Student: Our target is a DUF721 domain-containing protein from Bacteroidota, and the sequence may be only one domain of it. These are the two chains.
Target: MMKSRPYLSLGDAIQQFLERHGLKEKTKVQEVIAQWEQLMGKPIAGNTEKLWFNDGVLYIKMSSPVWVNELSLARGKIRELVNQRMQAPVVKEVRIF
Starting binder: MSFKEYYEEALNLMEKLKKKPGYKEIAEELFEILEEHGKDGEKNKKDLRKLIKKLKMILKFAEAEEEAEEEAEQ

Computed backbone of the complex, before any changes:
Amino acid sequence: MMKSRPYLSLGDAIQQFLERHGLKEKTKVQEVIAQWEQLMGKPIAGNTEKLWFNDGVLYIKMSSPVWVNELSLARGKIRELVNQRMQAPVVKEVRIF
Amino acid sequence: MSFKEYYEEALNLMEKLKKKPGYKEIAEELFEILEEHGKDGEKNKKDLRKLIKKLKMILKFAEAEEEAEEEAEQ
């Protein structure tokens, strides 16, 4: 049975849990992605079906092939904008579907 | 929301996470943490609210991973 230290707060236990499972960076990237409309504007955000991040790759699913083509031209800019908001080079590649 | 409402919401989110591929053991560990430390109290209410926010983000991530895997199989 796994047990935490007697005086560890719930918040501290949650932080250690996130770190043990490599979720801390994922949740931080999700916070930036939650601001997707602010980052990319309403037309792009309104046509983005799904966003997720894994192992340095930001995945963007768009609602149509036209939007996939439009965003693919801006792949490098998207990477730069996200990394600037993160203040770290966490996104290494952008894949758009 | 009250502490009890936050606690119940956290449990509901953890059950949803438990059903996602690769997250069952992670969710079970989190349930043990919450059961051991998630007692009543004003301090725990704030931490519980933060946990709920993170769970919603993790669930969105898990859902997107699941869909990406389905597309890769096609």
């Amino acid at each position: 049975m796994m047990k935490s230290r007697p005086y560890l707060s719930l918040g501290d236990a949650i932080q250690q849990f996130l770190e043990r499972h490599g979720l801390k960076e994922k949740t931080k990237v999700q916070e930036v992605i939650a601001q997707w409309e602010q980052l990319m504007g309403k037309p792009i955000a309104g046509n983005t079906e799904k966003l997720w991040f894994n192992d340095g790759v930001l995945y963007i699913k768009m609602s149509s092939p036209v939007w996939v083509n439009e965003l693919s031209l801006a792949r490098g800019k998207i990477r730069e904008l996200v990394n600037q908001r993160m203040q770290a080079p966490v996104v290494k590649e952008v894949r758009i579907f | 929301m009250s502490f009890k409402e936050y606690y119940e919401e956290a449990l509901n989110l953890m059950e949803k996470l438990k059903k996602k591929p690769g997250y069952k053991e992670i969710a079970e560990e989190l349930f043990e943490i919450l059961e051991e430390h998630g007692k009543d109290g004003e301090k725990n209410k704030k931490d519980l609210r933060k946990l709920i926010k993170k769970l919603k983000m993790i669930l969105k991530f898990a859902e997107a991973e699941e869909e990406a895997e389905e597309e890769a199989e096609q």
How does this 74-residue minibinder sit on the target?

Tutor: The model doesn't settle on any one docking, so I can't say which binder residue meets which target residue. Every structure we discuss is computed, not measured, and each verdict on binding is likewise a prediction, drawn from how good the modelled interface looks. Whether any of these binders really binds is unknown. We take the replacements one mutant at a time, always against the best design so far, the parent sequence.

Student: Let's begin with L34F, in the binder's second helix. L34 has no dependable contact in the parent sequence. Does the replacement help or hurt binding?

Tutor: Neither, by the prediction. An aromatic ring takes the place of a smaller greasy side chain, and the computed result is about the same. The docking stays unsettled, so the contacts offer no reason. The parent sequence is unchanged.

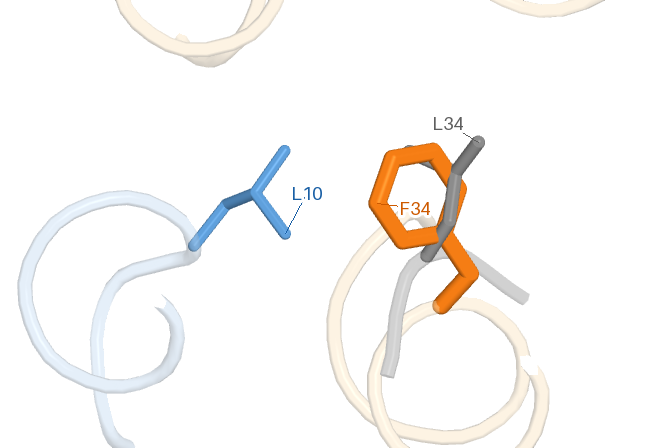
Close-up of the binder's L34F replacement, with the old side chain in gray, the new one in orange and target residue L10 in blue. In every panel, a dashed line is a polar contact in that particular model; the text counts only contacts that most of the models share.

Student: Next is E67N, in the third helix. It removes a negative charge but keeps a polar side chain. The old contacts are unknown here too. How does it alter the interaction?

Tutor: The interaction is predicted to stay essentially unaltered. With no trustworthy docking before or after, we can't tell whether the charge at 67 has a partner on the target. We keep E67.

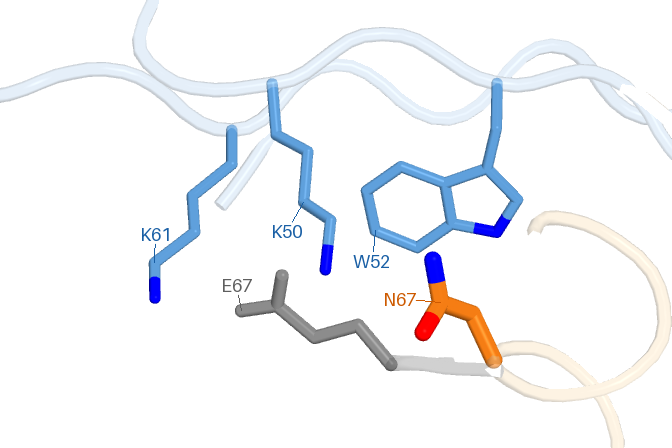
Close-up of the binder's E67N replacement, with target residues K50, W52 and K61.

Student: Now a triple mutant, E32F+I33Y+E65A. Positions 32 and 33 are neighbors in helix 2, and 65 is in helix 3. None has a contact we can trust. How does it compare with the parent sequence?

Tutor: It probably underperforms the parent sequence, by a plain margin. Two negative charges go and two aromatic rings arrive, but the three changes come together and the docking is still unclear. No single one can be blamed, and the parent sequence stands.

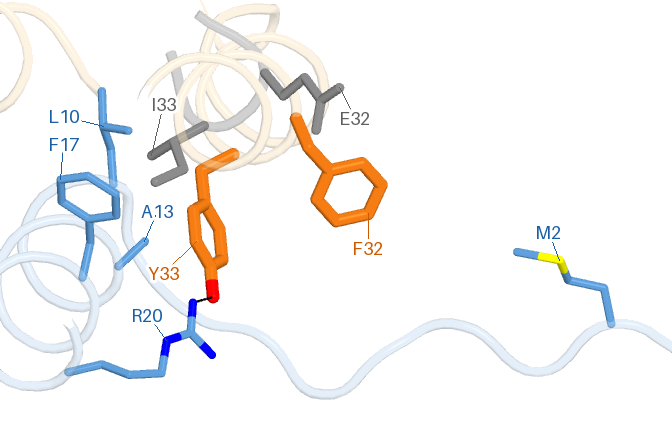
Close-up of the binder's E32F and I33Y replacements, with target residues M2, L10, A13, F17 and R20.

Student: What about D47E, near the start of helix 3? It keeps the negative charge and lengthens the side chain slightly. What D47 touches isn't known at this stage.

Tutor: It's predicted neither to help nor to hurt. A likely reason is that the two side chains are so alike, both acidic and differing only in length. D47 stays.

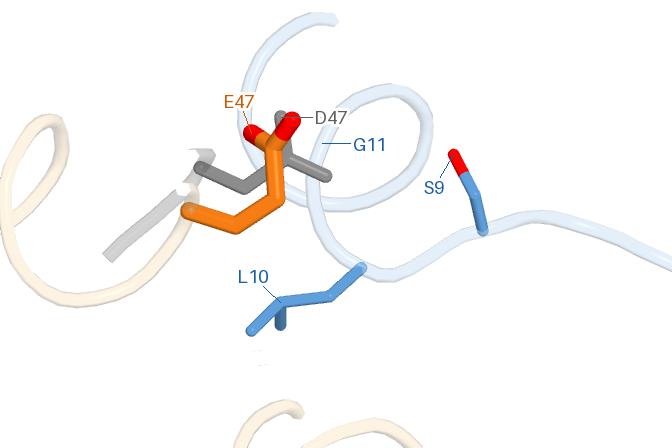
Close-up of the binder's D47E replacement, with target residues S9, L10 and G11.

Student: The same D47E returns with company: D47E+M57Q+E65L, all in helix 3. So M57 turns polar and E65 turns greasy, again with no reliable contacts beforehand. What happens to the interaction?

Tutor: It is predicted to be diminished, plainly so. D47E alone made no real difference, so suspicion falls on M57Q, E65L or the pair. The model can't separate those two, and it shows no contacts that would. None of the three is kept.

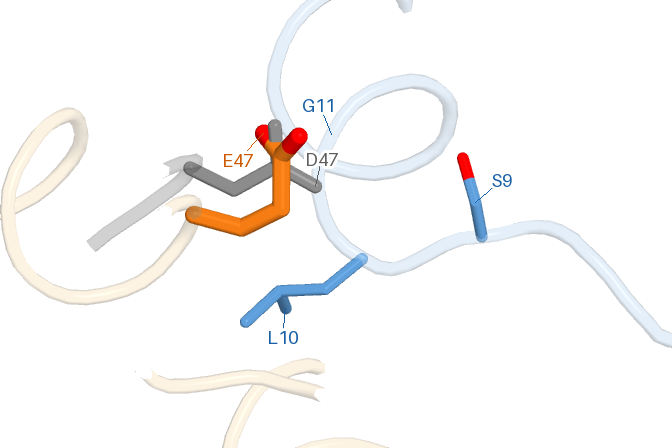
Close-up of the binder's D47E replacement in the triple mutant, with target residues S9, L10 and G11.

Student: Back to position 67, this time with E67H, an aromatic, polar side chain in place of the acid. Its old contacts are still unknown. How does it fare against the parent sequence?

Tutor: It probably matches it. So two different replacements of E67, asparagine and histidine, each leave the prediction about where it was. Since the docking is unsettled in both, that says little about what 67 would do in a well-defined interface. E67 remains.

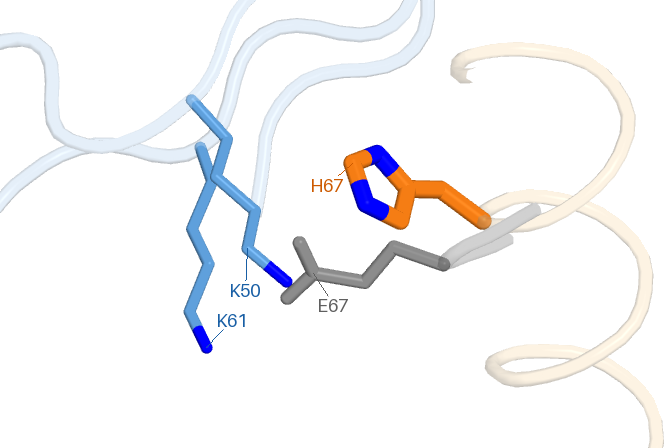
Close-up of the binder's E67H replacement, with target residues K50 and K61.

Student: L30E puts a negative charge where helix 2 has a greasy leucine. We can't yet say what L30 touches. Does that help or hurt?

Tutor: It hurts, according to the prediction, and plainly. A charged side chain is costly wherever a greasy one is buried, which may be the reason, though no settled docking confirms that L30 is buried. L30 stays.

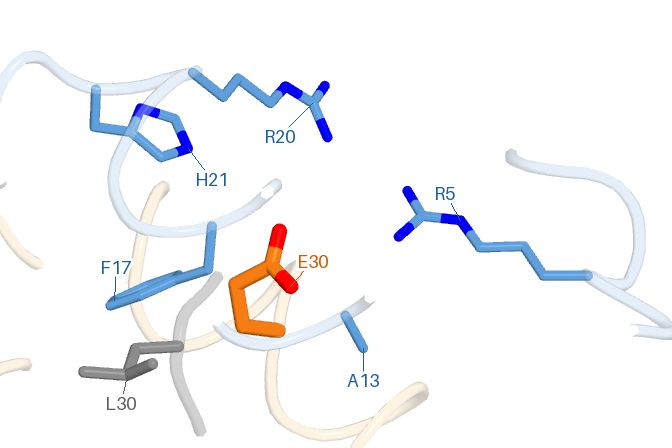
Close-up of the binder's L30E replacement, with target residues R5, A13, F17, R20 and H21.

Student: F61L, in helix 3, trades an aromatic ring for a smaller greasy side chain. F61 has no contact we can trust. How does the interaction change?

Tutor: The model has it enhanced, by a plain step. It now gives a docking with readable contacts, in which the binder's L61 lies against the target's K26 and Q30. Perhaps the smaller side chain fits better there, but with no clear earlier picture that is only a guess. F61L is carried forward, so the parent sequence now has L61.

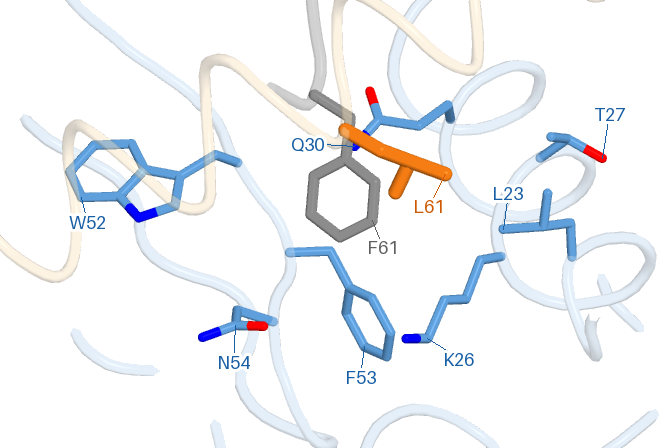
Close-up of the binder's F61L replacement, with target residues L23, K26, T27, Q30, W52, F53 and N54.

Student: Now we can see contacts. In helix 3, the binder's K54 rests against the target's L18 and forms a salt bridge with its E31. K54V would give up that charge pair. How does it compare with the parent sequence?

Tutor: It probably outperforms it, and by a large margin. V54 makes greasy contact with I14 as well as L18. The likely reason is that a greasy side chain suits these two greasy target residues better than a charged one, enough to outweigh the lost salt bridge. Elsewhere, the binder's I33 now reaches A13 and its K50 reaches Q15. V54 joins the parent sequence.

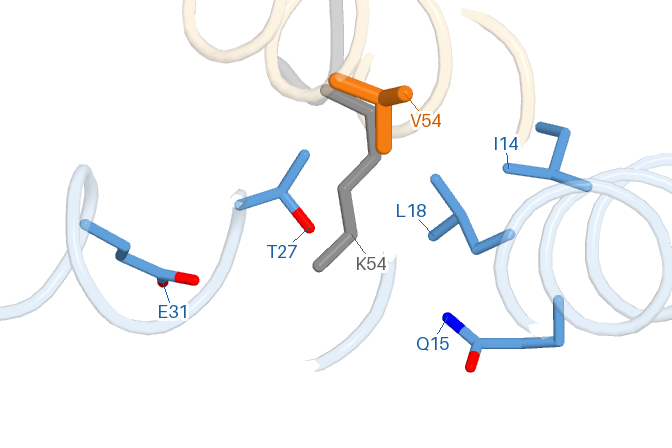
Close-up of the binder's K54V replacement, with target residues I14, Q15, L18, T27 and E31.

Student: M57 sits one helical turn along, against the target's T27, Q30 and E31. M57L keeps it greasy but changes the shape. Helpful or harmful?

Tutor: Helpful, the model predicts, by a plain margin. Yet L57 meets the same three target residues, so its own contacts don't explain the gain. The one new contact is next door, where the binder's I58 now packs against L23. L57 is carried forward.

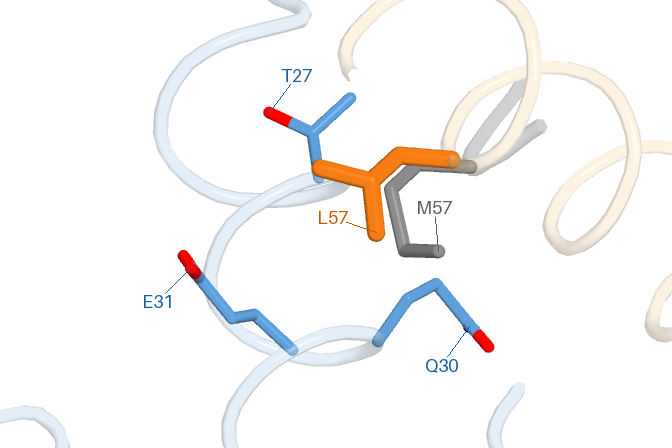
Close-up of the binder's M57L replacement, with target residues T27, Q30 and E31.

Student: In helix 2, the binder's E29 leans on F17 and H21, forms a salt bridge with R20 and hydrogen-bonds to H21. What does E29P do to the interaction?

Tutor: It is expected to weaken it, plainly. P29 still touches F17, but its contacts with R20 and H21 are gone. Proline has no charge to offer R20, which probably accounts for part of the loss. Nearby, I26 picks up H21 and L23, while H37 loses its packing on L8 and A13. E29 is kept.

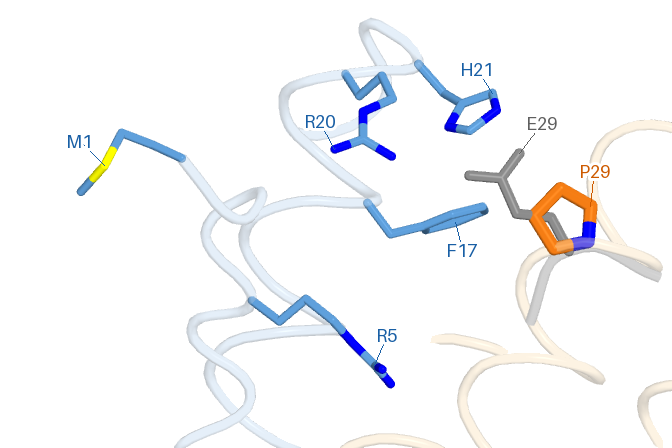
Close-up of the binder's E29P replacement, with target residues M1, R5, F17, R20 and H21.

Student: We return to position 30, where the docked model shows the binder's L30 packed on the target's F17. L30Q is polar but uncharged. How does it rate against the parent sequence?

Tutor: It probably underperforms, and by a lot. Q30 still lies against F17, so the contact survives but its character changes: a polar side chain is a poorer partner for an aromatic ring than a greasy one. That inference also suits the earlier loss with glutamate. The binder's E67 drops its packing on K50 too, while I26 gains H21. L30 stays.

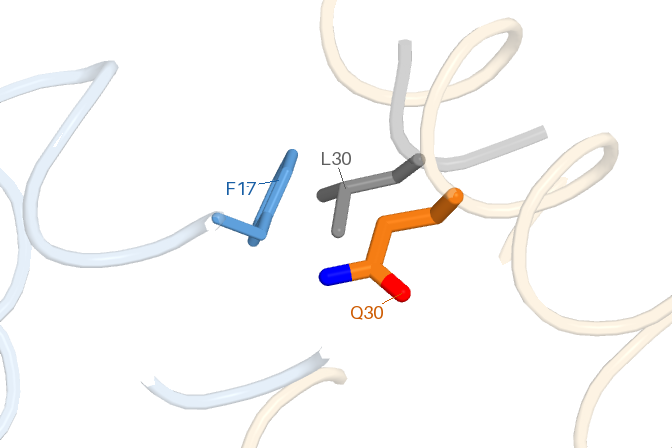
Close-up of the binder's L30Q replacement, with target residue F17.

Student: I58L is a gentler swap in helix 3, one greasy side chain for another of the same size. I58 packs on the target's F17 and L23. Does it help or hurt?

Tutor: Neither, as far as the prediction goes. L58 keeps L23, gives up F17 and picks up T27, while the binder's I33 loses A13. The likely reason for the tie is that the position remains greasy and still covers L23. I58 is retained.

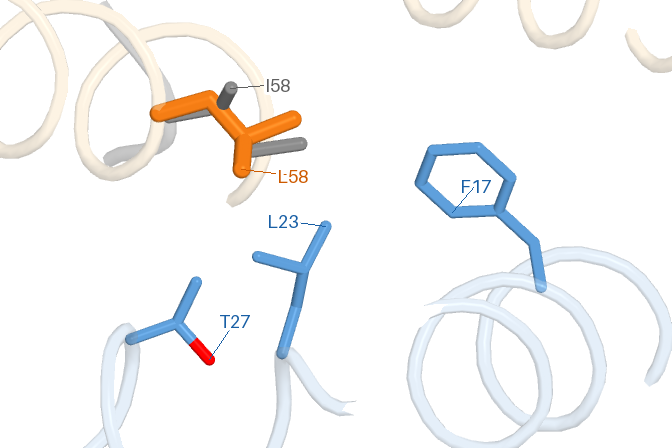
Close-up of the binder's I58L replacement, with target residues F17, L23 and T27.

Student: The same kind of swap in reverse, L61I, at the position that changed earlier. L61 rests on the target's K26 and Q30. What becomes of the interaction?

Tutor: It comes out enhanced in the model, by a plain step. I61 keeps both contacts and adds T27, and the branched side chain may simply fill that spot better. I33 loses its contact with A13, evidently not enough to cancel the gain. I61 enters the parent sequence.

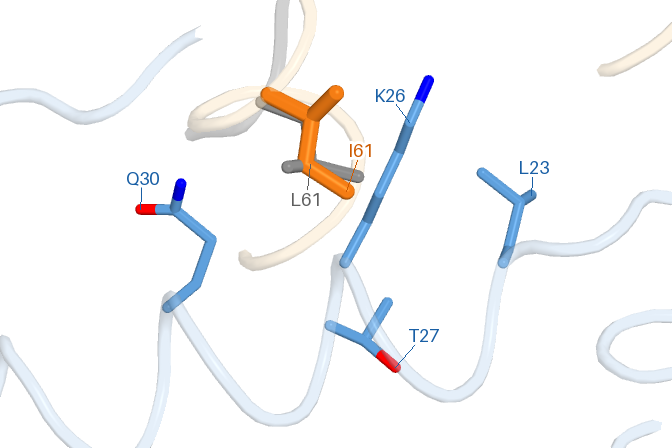
Close-up of the binder's L61I replacement, with target residues L23, K26, T27 and Q30.

Student: Further along helix 3, the small A68 packs on the target's N54. A68D brings in a negative charge that could hydrogen-bond. How does this mutant compare with the parent sequence?

Tutor: It probably underperforms it by a large margin, even though contacts are gained: D68 hydrogen-bonds to N54 and packs on Y59, and the binder's E65 forms a salt bridge with K26. The contact list therefore doesn't explain the drop. One possibility is the cost of placing a charge against an aromatic surface. A68 stays.

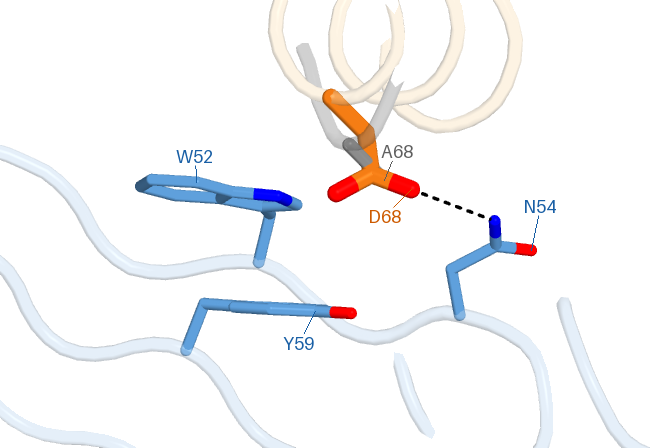
Close-up of the binder's A68D replacement, with target residues W52, N54 and Y59.

Student: Another triple in helix 3: L48A+K50D+E71S. In the parent sequence L48 only grazes the target's L10, K50 packs on I14 and Q15, and E71 packs on F97. Does the set help or hurt?

Tutor: It hurts, by the prediction, and plainly. A48 grazes L10 just as before, but D50 and S71 have no steady contact with the target. Losing those two contacts is the likely reason, though the share of each replacement can't be told. I33 regains A13 and E65 pairs with K26, without rescuing the mutant. All three original residues stay.

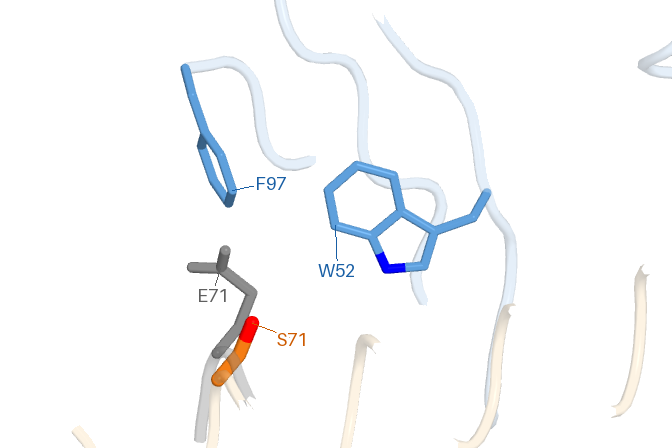
Close-up of the binder's E71S replacement in the triple mutant, with target residues W52 and F97.

Student: One more triple, I26L+E35Q+A64G. In helix 2, I26 packs on the target's F17 and E35 has no steady contact. In helix 3, A64 packs on W52. How does the interaction change?

Tutor: The prediction is a plain enhancement. L26 keeps F17 and adds H21, Q35 still touches nothing steadily, and G64 has only light contact with W52, F53 and N54. The added H21 contact may contribute, but the three came together, so none earns the credit alone. All three are carried forward.

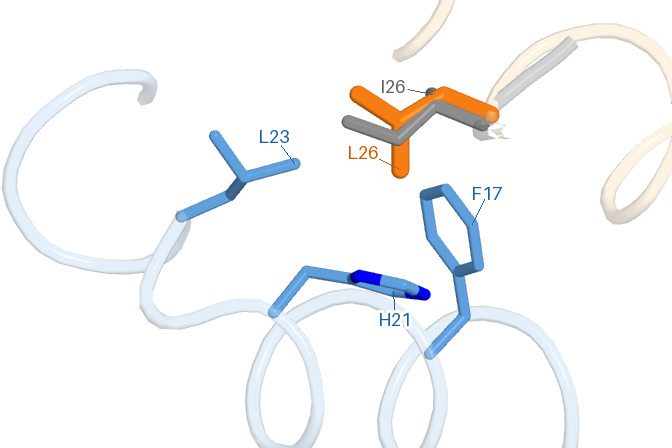
Close-up of the binder's I26L replacement in the triple mutant, with target residues F17, H21 and L23.

Student: So which design comes out on top overall?

Tutor: That last one. It is predicted to be far better than the starting design, and its modelled docking is now a confident one.
Final binder: MSFKEYYEEALNLMEKLKKKPGYKELAEELFEILQEHGKDGEKNKKDLRKLIKVLKLILKIAEGEEEAEEEAEQ

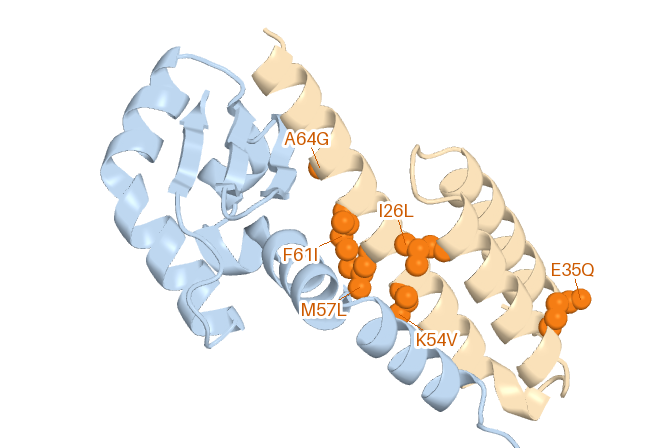
The whole final complex, with the target in pale blue, the binder in pale orange and the side chains that differ from the start as orange spheres.

Student: What does this target want from a binder, then?

Tutor: The predictions favor two binder helices laid over a largely greasy patch. From helix 2, L26, L30 and I33 cover the target's F17. Keep 30 greasy, since both glutamate and glutamine lose there. Leucine at 26 looks good, but was tested only in company.

From helix 3, V54 covers I14 and L18, L57 and I61 lie along T27 and Q30, and I58 covers L23. Greasy side chains suit all four. At 54, valine far surpasses lysine. At 61, leucine improves on phenylalanine, and isoleucine on leucine. At 58, isoleucine and leucine tie.

Student: And the charged and polar residues?

Tutor: They belong where they have partners. E29 meets R20 and H21, and proline there costs binding in the model. K53 pairs with E31 and E67 with K50, though K53 was never varied and E67 only before the docking was clear. D47 and H37 each hydrogen-bond to the target's backbone, at G11 and L8. Keeping K50 and E71 also seems wise, although they were changed only together.

Above all, avoid polar or charged side chains against F17, and keep position 68 small: aspartate there is predicted to cost a great deal, despite its new hydrogen bond. A new contact isn't always a better interface.